Target, an 8-oxo-dGTP diphosphatase from Actinomycetes: MTGRSVVAGVLVRDDRVLLGHRSPSRRWYPDVWDFPGGHVEPGEDGAAALARELREEVGVTPREAEPVLTVDDGDVHLVLYVVRAWDGDPRDLQPDEHDELRWVTAAELRGLRLAHPSYAGLVQRLVGPGPARDRAAAD

Starting minibinder, 93 residues: MRKLVAELRKYAETMKIYEDGLNDKLIFVFTMKESNEKTIKRVIKIVSKFGFSYERDGDWVDFWRGENSVLVYLQEGKLIVDADIKKEDLLKN

Backbone model:
């Protein structure tokens, strides 16, 4: 409830990222697609919080995590980490919080209601079509 | 880049600003007043005028200029414009 540090993991597999659909019965942000994550607890750094949250929510232990976006939105300080390697198979271990996990491409994301407006741009930058992401001069 | 944001705002019903602290940028998210082809073409004209390159796939338009980017997409029938702009470029005219 109190605004504070939040971390989330963008698990990348091939051209897809893992999203979870927040249950429609949730009080806050119901019925939207979000990355797995949660609050940083007292005494935790962001990487430790991310590993704990990923283990608790989707059953994976990240082997690496790179911070790629920090967003301040009201009282919330959110750090998103890209995770490209992990132990375990992602699965929904908190069905009261999410009613579906889904691997989506940047194109498939277009039809989803997302928890934060920066997610579409981030996913496009991370896994969108490779040649189109080259920001050098045309041709 | 302040002029780019101001131009886009003319066609938006709302604008929210977020801080991208890792890259010293601001993220401007516009929900556009109208969600149609005319508005997409207007946004392309506006953003291209400020020197962005772009690639379009239907209602999805991806712009870039150096470290600055703009994305146009539909969410639940509403046209969204997400402009991720370096703070230093906002301080210059």
């Amino acid at each position: 409830m109190t605004g504070r540090s939040v971390v989330a993991g963008v698990l990348v597999r091939d051209d897809r990222v893992l999203l979870g659909h927040r249950s429609p019965s949730r009080r806050w942000y119901p019925d939207v697609w979000d990355f797995p994550g949660g609050h940083v607890e007292p005494g935790e750094d962001g990487a430790a919080a991310l590993a704990r949250e990923l283990r608790e929510e989707v059953g994976v232990t990240p082997r690496e995590a790179e911070p790629v976006l920090t967003v301040d939105d009201g009282d919330v300080h959110l750090v998103l980490y890209v995770v490209r390697a992990w132990d375990g198979d992602p699965r929904d271990l908190q069905p009261d919080e999410h009613d579906e996990l889904r691997w989506v491409t940047a194109a498939e994301l277009r039809g989803l209601r997302l928890a934060h407006p920066s997610y579409a741009g981030l996913v496009q930058r991370l896994v969108g079509p490779g040649p189109a992401r080259d920001r050098a001069a045309a041709d | 880049m302040r002029k780019l944001v101001a131009e886009l705002r003319k066609y938006a019903e709302t604008m929210k600003i977020y801080e991208d602290g890792l890259n010293d940028k601001l993220i401007f998210v516009f929900t556009m007043k109208e969600s149609n082809e005319k508005t997409i073409k207007r946004v392309i004209k506006i953003v291209s005028k400020f020197g962005f390159s772009y690639e379009r796939d239907g209602d999805w338009v991806d712009f870039w200029r150096g470290e600055n980017s703009v994305l146009v997409y539909l969410q639940e029938g509403k046209l969204i414009v997400d402009a991720d702009i370096k703070k230093e470029d906002l301080l210059k005219n």

The target site comprised a strand running from Glu66 to Asp73, a loop from Arg113 to Pro117, and helical surfaces carrying Arg110, Ala120, Gln124 and Arg125. The binder met it mainly with its strands. All structures and effects described here came from computation, with no experimental measurement. Each step was compared with the reference, the best design up to that point.

## Step 1: D84L

D84L, in binder strand 6, left the ranking about level and was not kept. Asp84 had formed a salt bridge with target Arg125, whereas leucine packed against that arginine. Binder Glu19 also gained a backbone hydrogen bond to target Thr70.

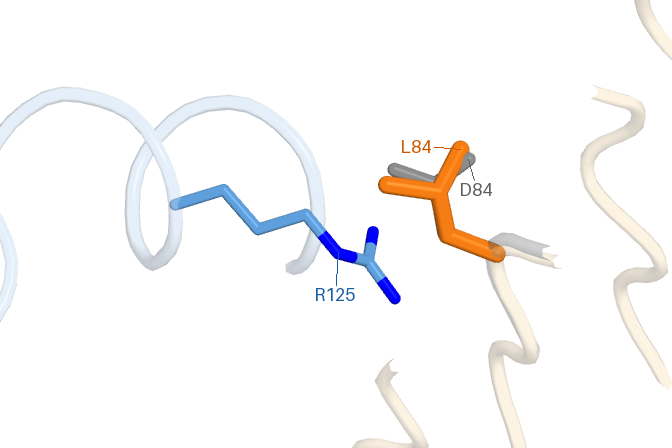
D84L beside target Arg125, with the old binder overlaid on the new pose, the old side chain gray, the new one orange and the target blue. The close-ups each come from a single predicted structure, whose polar contacts are dashed; a bond that most other predictions lack is treated as absent in the text.

## Step 2: G21H/L71Y

G21H/L71Y made no clear difference, so the reference stood. In a binder loop, His21 retained the backbone hydrogen bond to target Thr70 and added a hydrogen bond to Asp72. On binder strand 5, Tyr71 lay against target Gly121 and Gln124, where leucine had contacted Ala120.

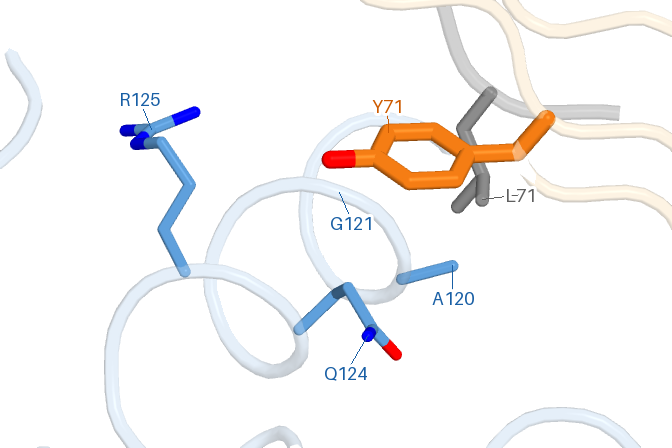
L71Y with target Ala120, Gly121, Gln124 and Arg125.

## Step 3: D20Y/W64D

With D20Y/W64D, in strands 1 and 4, the design ranked much as before and was set aside. Binder position 20 exchanged target Leu69 for Val68 and Leu122, and Asp64 formed a salt bridge with target Arg135. The pose shifted and binder Glu76 lost its bridge to target Arg113, so gains and losses may have cancelled.

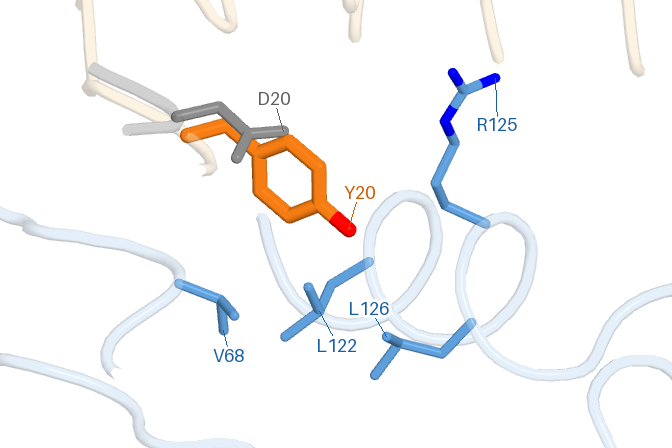
D20Y with target Val68, Leu122, Arg125 and Leu126, the old binder overlaid on the new pose.

## Step 4: D84A

D84A improved the modelled interface greatly and became the reference. Alanine replaced the salt bridge to target Arg125 with packing. Binder Tyr18 gained a hydrogen bond to target Asp73 and contact with Ser118, while binder Glu19 gained the backbone bond to target Thr70.

Leucine had also removed the charge and packed against Arg125, without benefit. Small size therefore seemed decisive, perhaps because it let the binder settle more closely.

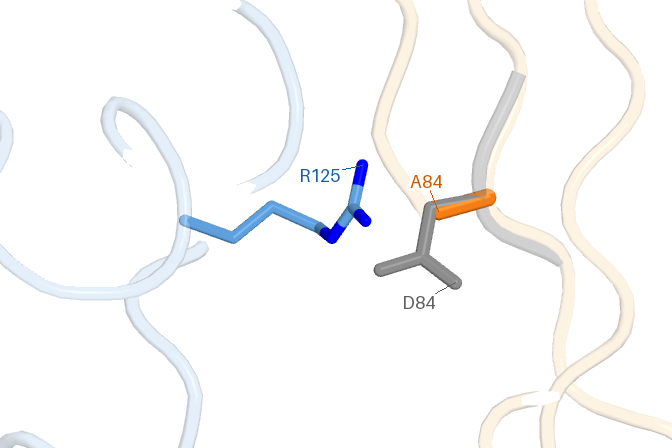
D84A beside target Arg125, the old binder overlaid on the new pose.

## Step 5: N68Y/D82N

N68Y/D82N ranked far worse and was dropped. Tyr68, in binder strand 5, found no stable partner. In strand 6, Asn82 made hydrogen bonds to target Arg125 and the Ser118 backbone, but the aspartate's salt bridge with Arg125 was gone. Losing that charge pair may have been costly, although the replacements were not separated.

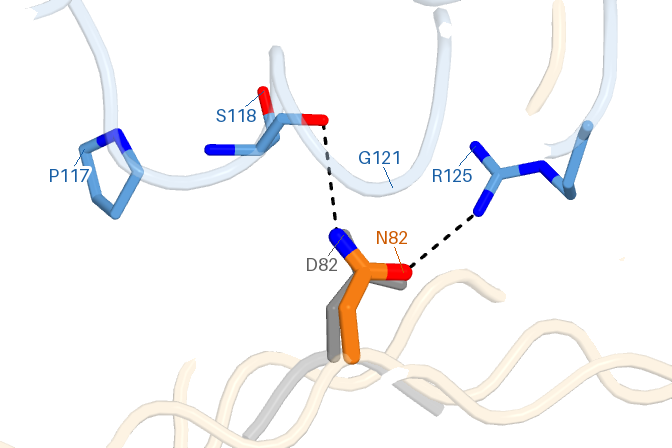
D82N with target Pro117, Ser118, Gly121 and Arg125.

## Step 6: Y73H

The ranking hardly moved with Y73H, in strand 5, and tyrosine stayed. Histidine still packed against target Ala120 but lost both the packing and the backbone hydrogen bond at Pro117. New contacts elsewhere, including binder Trp60 against target Ala120, may have compensated.

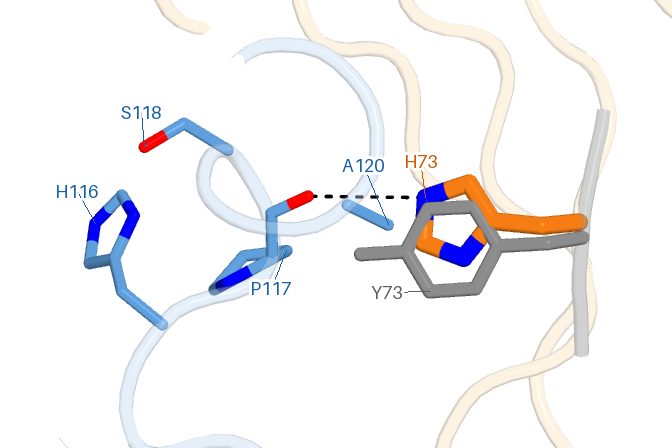
Y73H with target His116, Pro117, Ser118 and Ala120.

## Step 7: Y18A

With Y18A the modelled interface deteriorated, and the replacement was rejected. From binder strand 1, Tyr18 had spanned target Leu69, Thr70, Val71, Asp73, His116 and Ser118, hydrogen bonding to Asp73 and His116. Alanine reached only Leu69. A large ring with a polar tip apparently suited the space between the target's strand and loop.

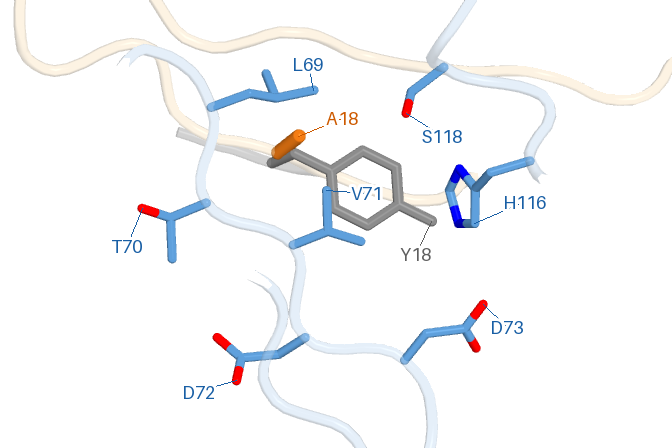
Y18A with target Leu69 to Asp73, His116 and Ser118.

## Step 8: E19V

E19V, also in strand 1, ranked far worse and was discarded. Valine preserved the backbone hydrogen bond to target Thr70, so its own contacts did not explain the result. The effect may have been indirect, since binder Tyr18 and Asp20 lost packing against target Asp73 and Val68, respectively.

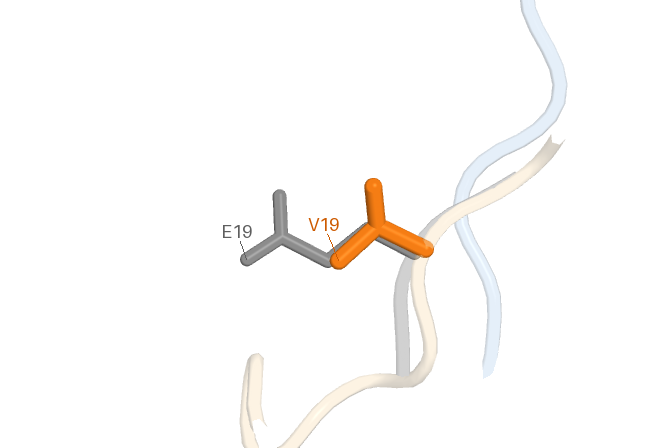
E19V, with no target residue near enough to be drawn.

## Step 9: D57E

D57E, in strand 3, was roughly neutral and was not carried forward. Glutamate kept the salt bridge to target Arg110 but lost a backbone-mediated hydrogen bond with it. This charge pair seemed to tolerate either side-chain length.

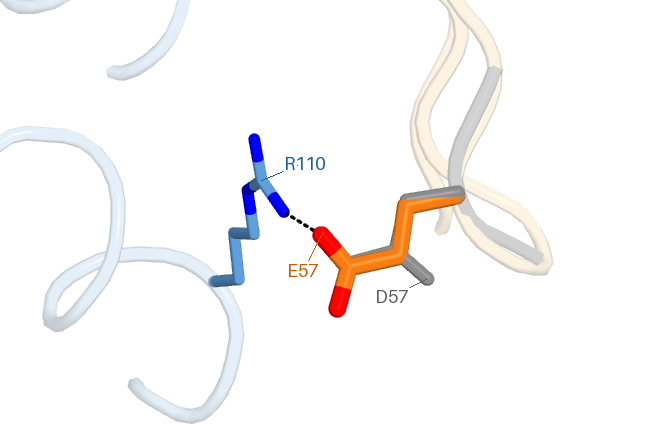
D57E beside target Arg110.

## Step 10: I27K/D57N

I27K/D57N caused a large deterioration, leaving the reference in place. In binder strand 2, Ile27 had packed against target Leu69 and Arg125, whereas lysine contacted Ser118. Binder Asn57 only grazed target Arg110, the pose shifted, and binder Tyr18 lost its hydrogen bond to target Asp73. Either the new positive charge or the missing salt bridge could have been responsible.

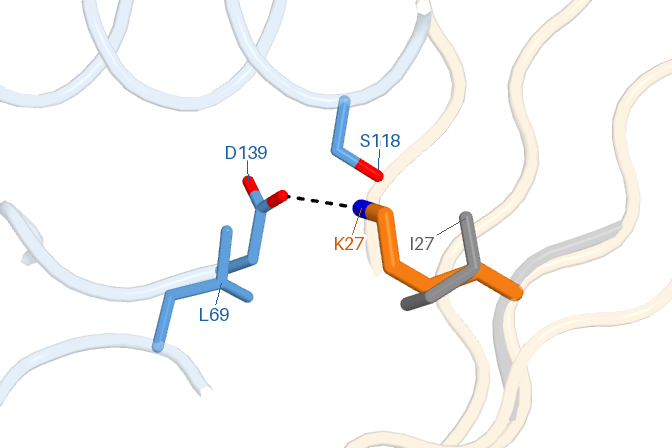
I27K with target Leu69, Ser118 and Asp139, the old binder overlaid on the new pose.

## Step 11: V29L

V29L, in strand 2, ranked better and joined D84A in the reference. Valine had contacted target Pro117 and Ser118. Leucine packed against Pro117 alone, and binder Gln75 now reached that proline too. The longer hydrophobic side chain may have fitted the proline ring more snugly.

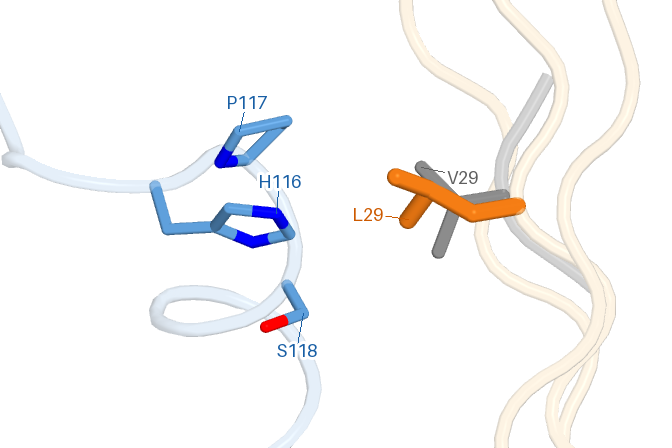
V29L with target His116, Pro117 and Ser118.

## Step 12: S69W

The modelled interface deteriorated sharply with S69W, in strand 5, so serine was retained. Serine had scarcely reached the target, while tryptophan packed against its Arg125, Gly130 and Pro131. However, binder Asn23 and Lys25 lost a hydrogen bond and a salt bridge to target Asp134. The bulky ring may have displaced the target's C-terminal segment.

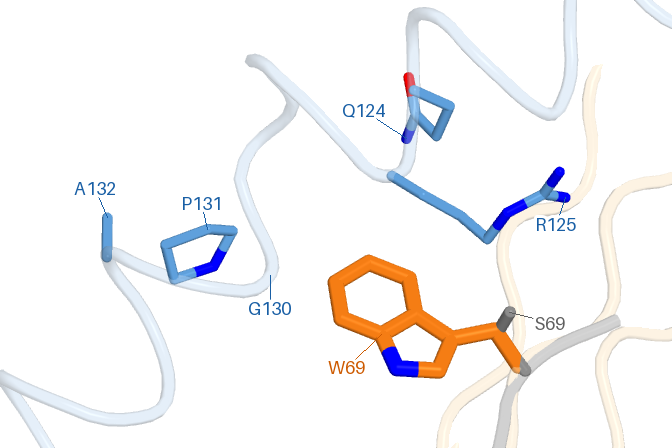
S69W with target Gln124, Arg125, Gly130, Pro131 and Ala132.

## Step 13: N68M

N68M ranked worse and was not adopted. Neither side chain made a lasting target contact, leaving no direct explanation. Elsewhere, binder Asp20 lost its packing against target Val68, and binder Asn23 its hydrogen bond to target Asp134.

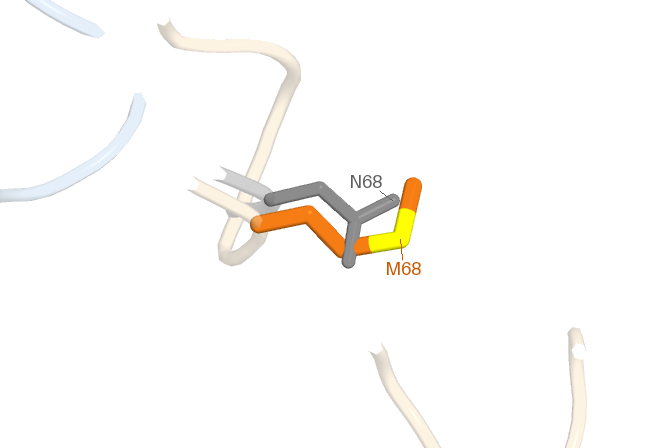
N68M, with no target residue near enough to be drawn.

## Step 14: G21P/Q75H

G21P/Q75H improved the modelled interface, and both replacements entered the reference. Binder Gly21 had only brushed target Val68, but proline packed against Pro67 and Val68, and binder Leu22 gained a backbone hydrogen bond to Pro67. Proline may also have stiffened this loop.

On binder strand 5, His75 gave up glutamine's hydrogen bond to the target Leu114 backbone but extended its packing from Pro117 to Leu114 and His116. Binder Asp62 and Trp64 engaged target Arg133 as contacts with Asp134 disappeared. Neither replacement could be credited alone.

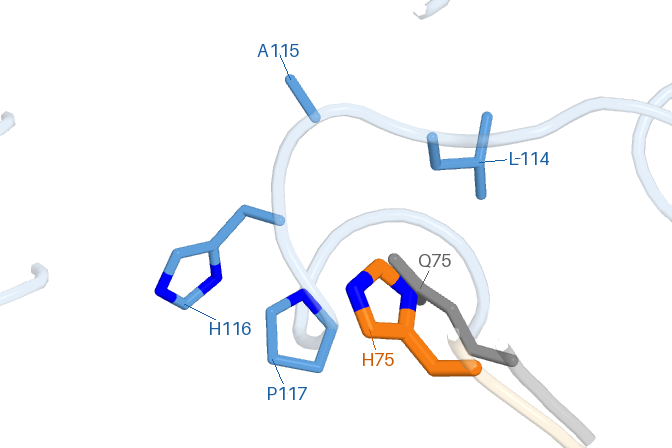
Q75H with target Leu114, Ala115, His116 and Pro117.

## Step 15: L29V/W60S

L29V/W60S ranked far worse and was rejected. Binder Val29 made only marginal contact with target Pro117 and Ser118. In strand 4, Ser60 lost tryptophan's packing against target Arg110 and Ala120, and binder Asp57 lost its salt bridge to Arg110. Step 11 suggested a cost for returning to valine, but the share due to W60S remained unknown.

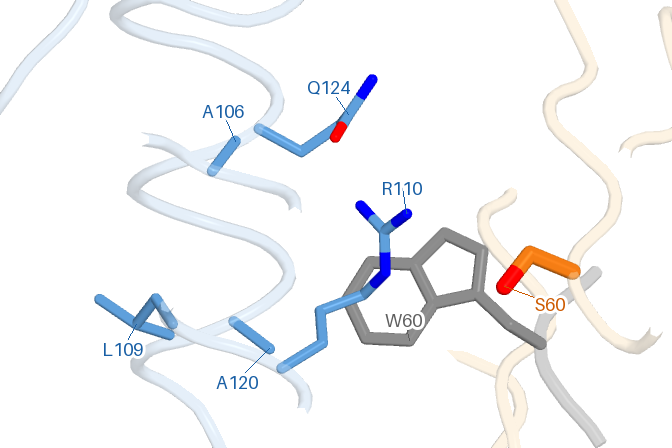
W60S with target Ala106, Leu109, Arg110, Ala120 and Gln124.

## Step 16: E19D

E19D left the ranking essentially unchanged, and glutamate remained. Aspartate kept the backbone hydrogen bond to target Thr70, as valine had. Their different outcomes suggested that an acidic or polar side chain mattered here, or that valine's branching fitted poorly.

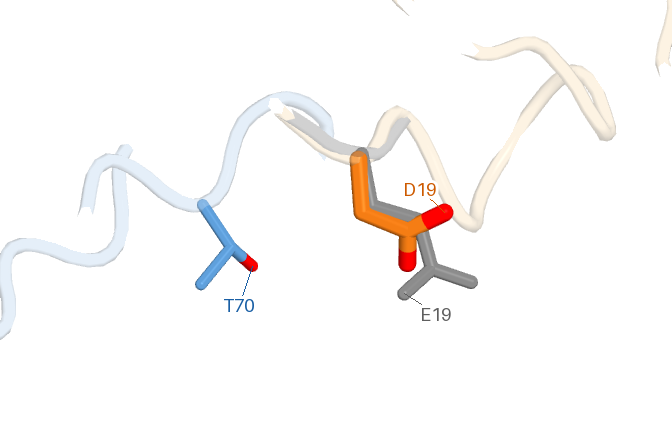
E19D beside target Thr70.

## Step 17: Y73M/H75Y

Y73M/H75Y ranked about level with the reference and did not replace it. Binder Met73 still packed against target Pro117 and Ala120 but lost the hydrogen bond to the Pro117 backbone. Binder Tyr75 added hydrogen bonds to the backbone of target Leu114, Ala115 and His116, while binder Ile80 lost contact with Pro117. These changes may have offset each other.

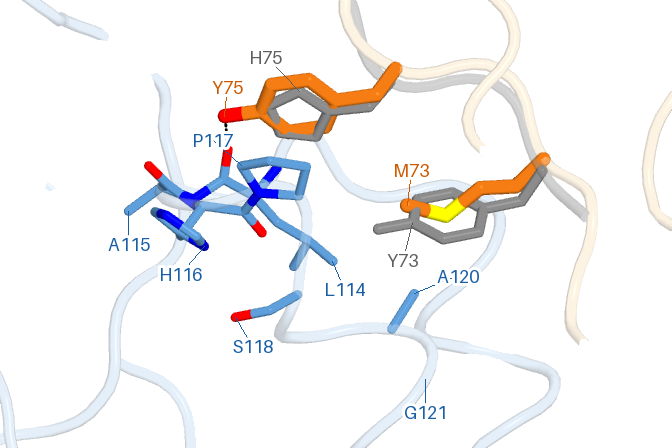
Y73M/H75Y with target Leu114 to Ser118, Ala120 and Gly121.

## The final design and the target's preferences

The best design carried G21P/V29L/Q75H/D84A and ranked far better than the start, with a confidently predicted interface.

Final sequence: MRKLVAELRKYAETMKIYEDPLNDKLIFLFTMKESNEKTIKRVIKIVSKFGFSYERDGDWVDFWRGENSVLVYLHEGKLIVDAAIKKEDLLKN

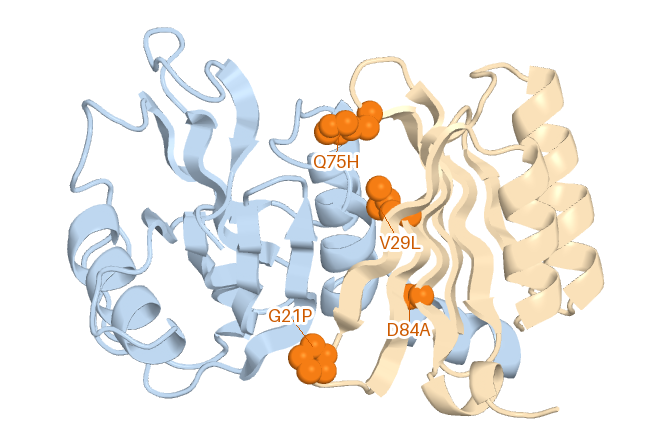
The whole final complex, with the target pale blue, the binder pale orange and side chains that differ from the start as orange spheres.

Along the target's strand, the predictions favored tyrosine at binder position 18, an acidic residue at 19, and backbone pairing with target Thr70 and Pro67. Around target Pro117 and Ala120, they favored a cover of hydrophobic side chains and rings: binder Leu29, Trp60, Tyr73 and His75. Some variation was tolerated at 73 and 75, and the gain with His75 was seen only together with Pro21.

The preferred model paired binder Asp57, Asp62, Glu76 and Asp82 with target Arg110, Arg133, Arg113 and Arg125, respectively. At binder position 84, however, a small alanine was favored over either aspartate or leucine.

The predictions argued against alanine at binder position 18, valine at 19, methionine at 68 and tryptophan at 69. Less certainly, because these came in paired replacements, they disfavored lysine at 27, serine at 60 and removal of the charge at 57 or 82.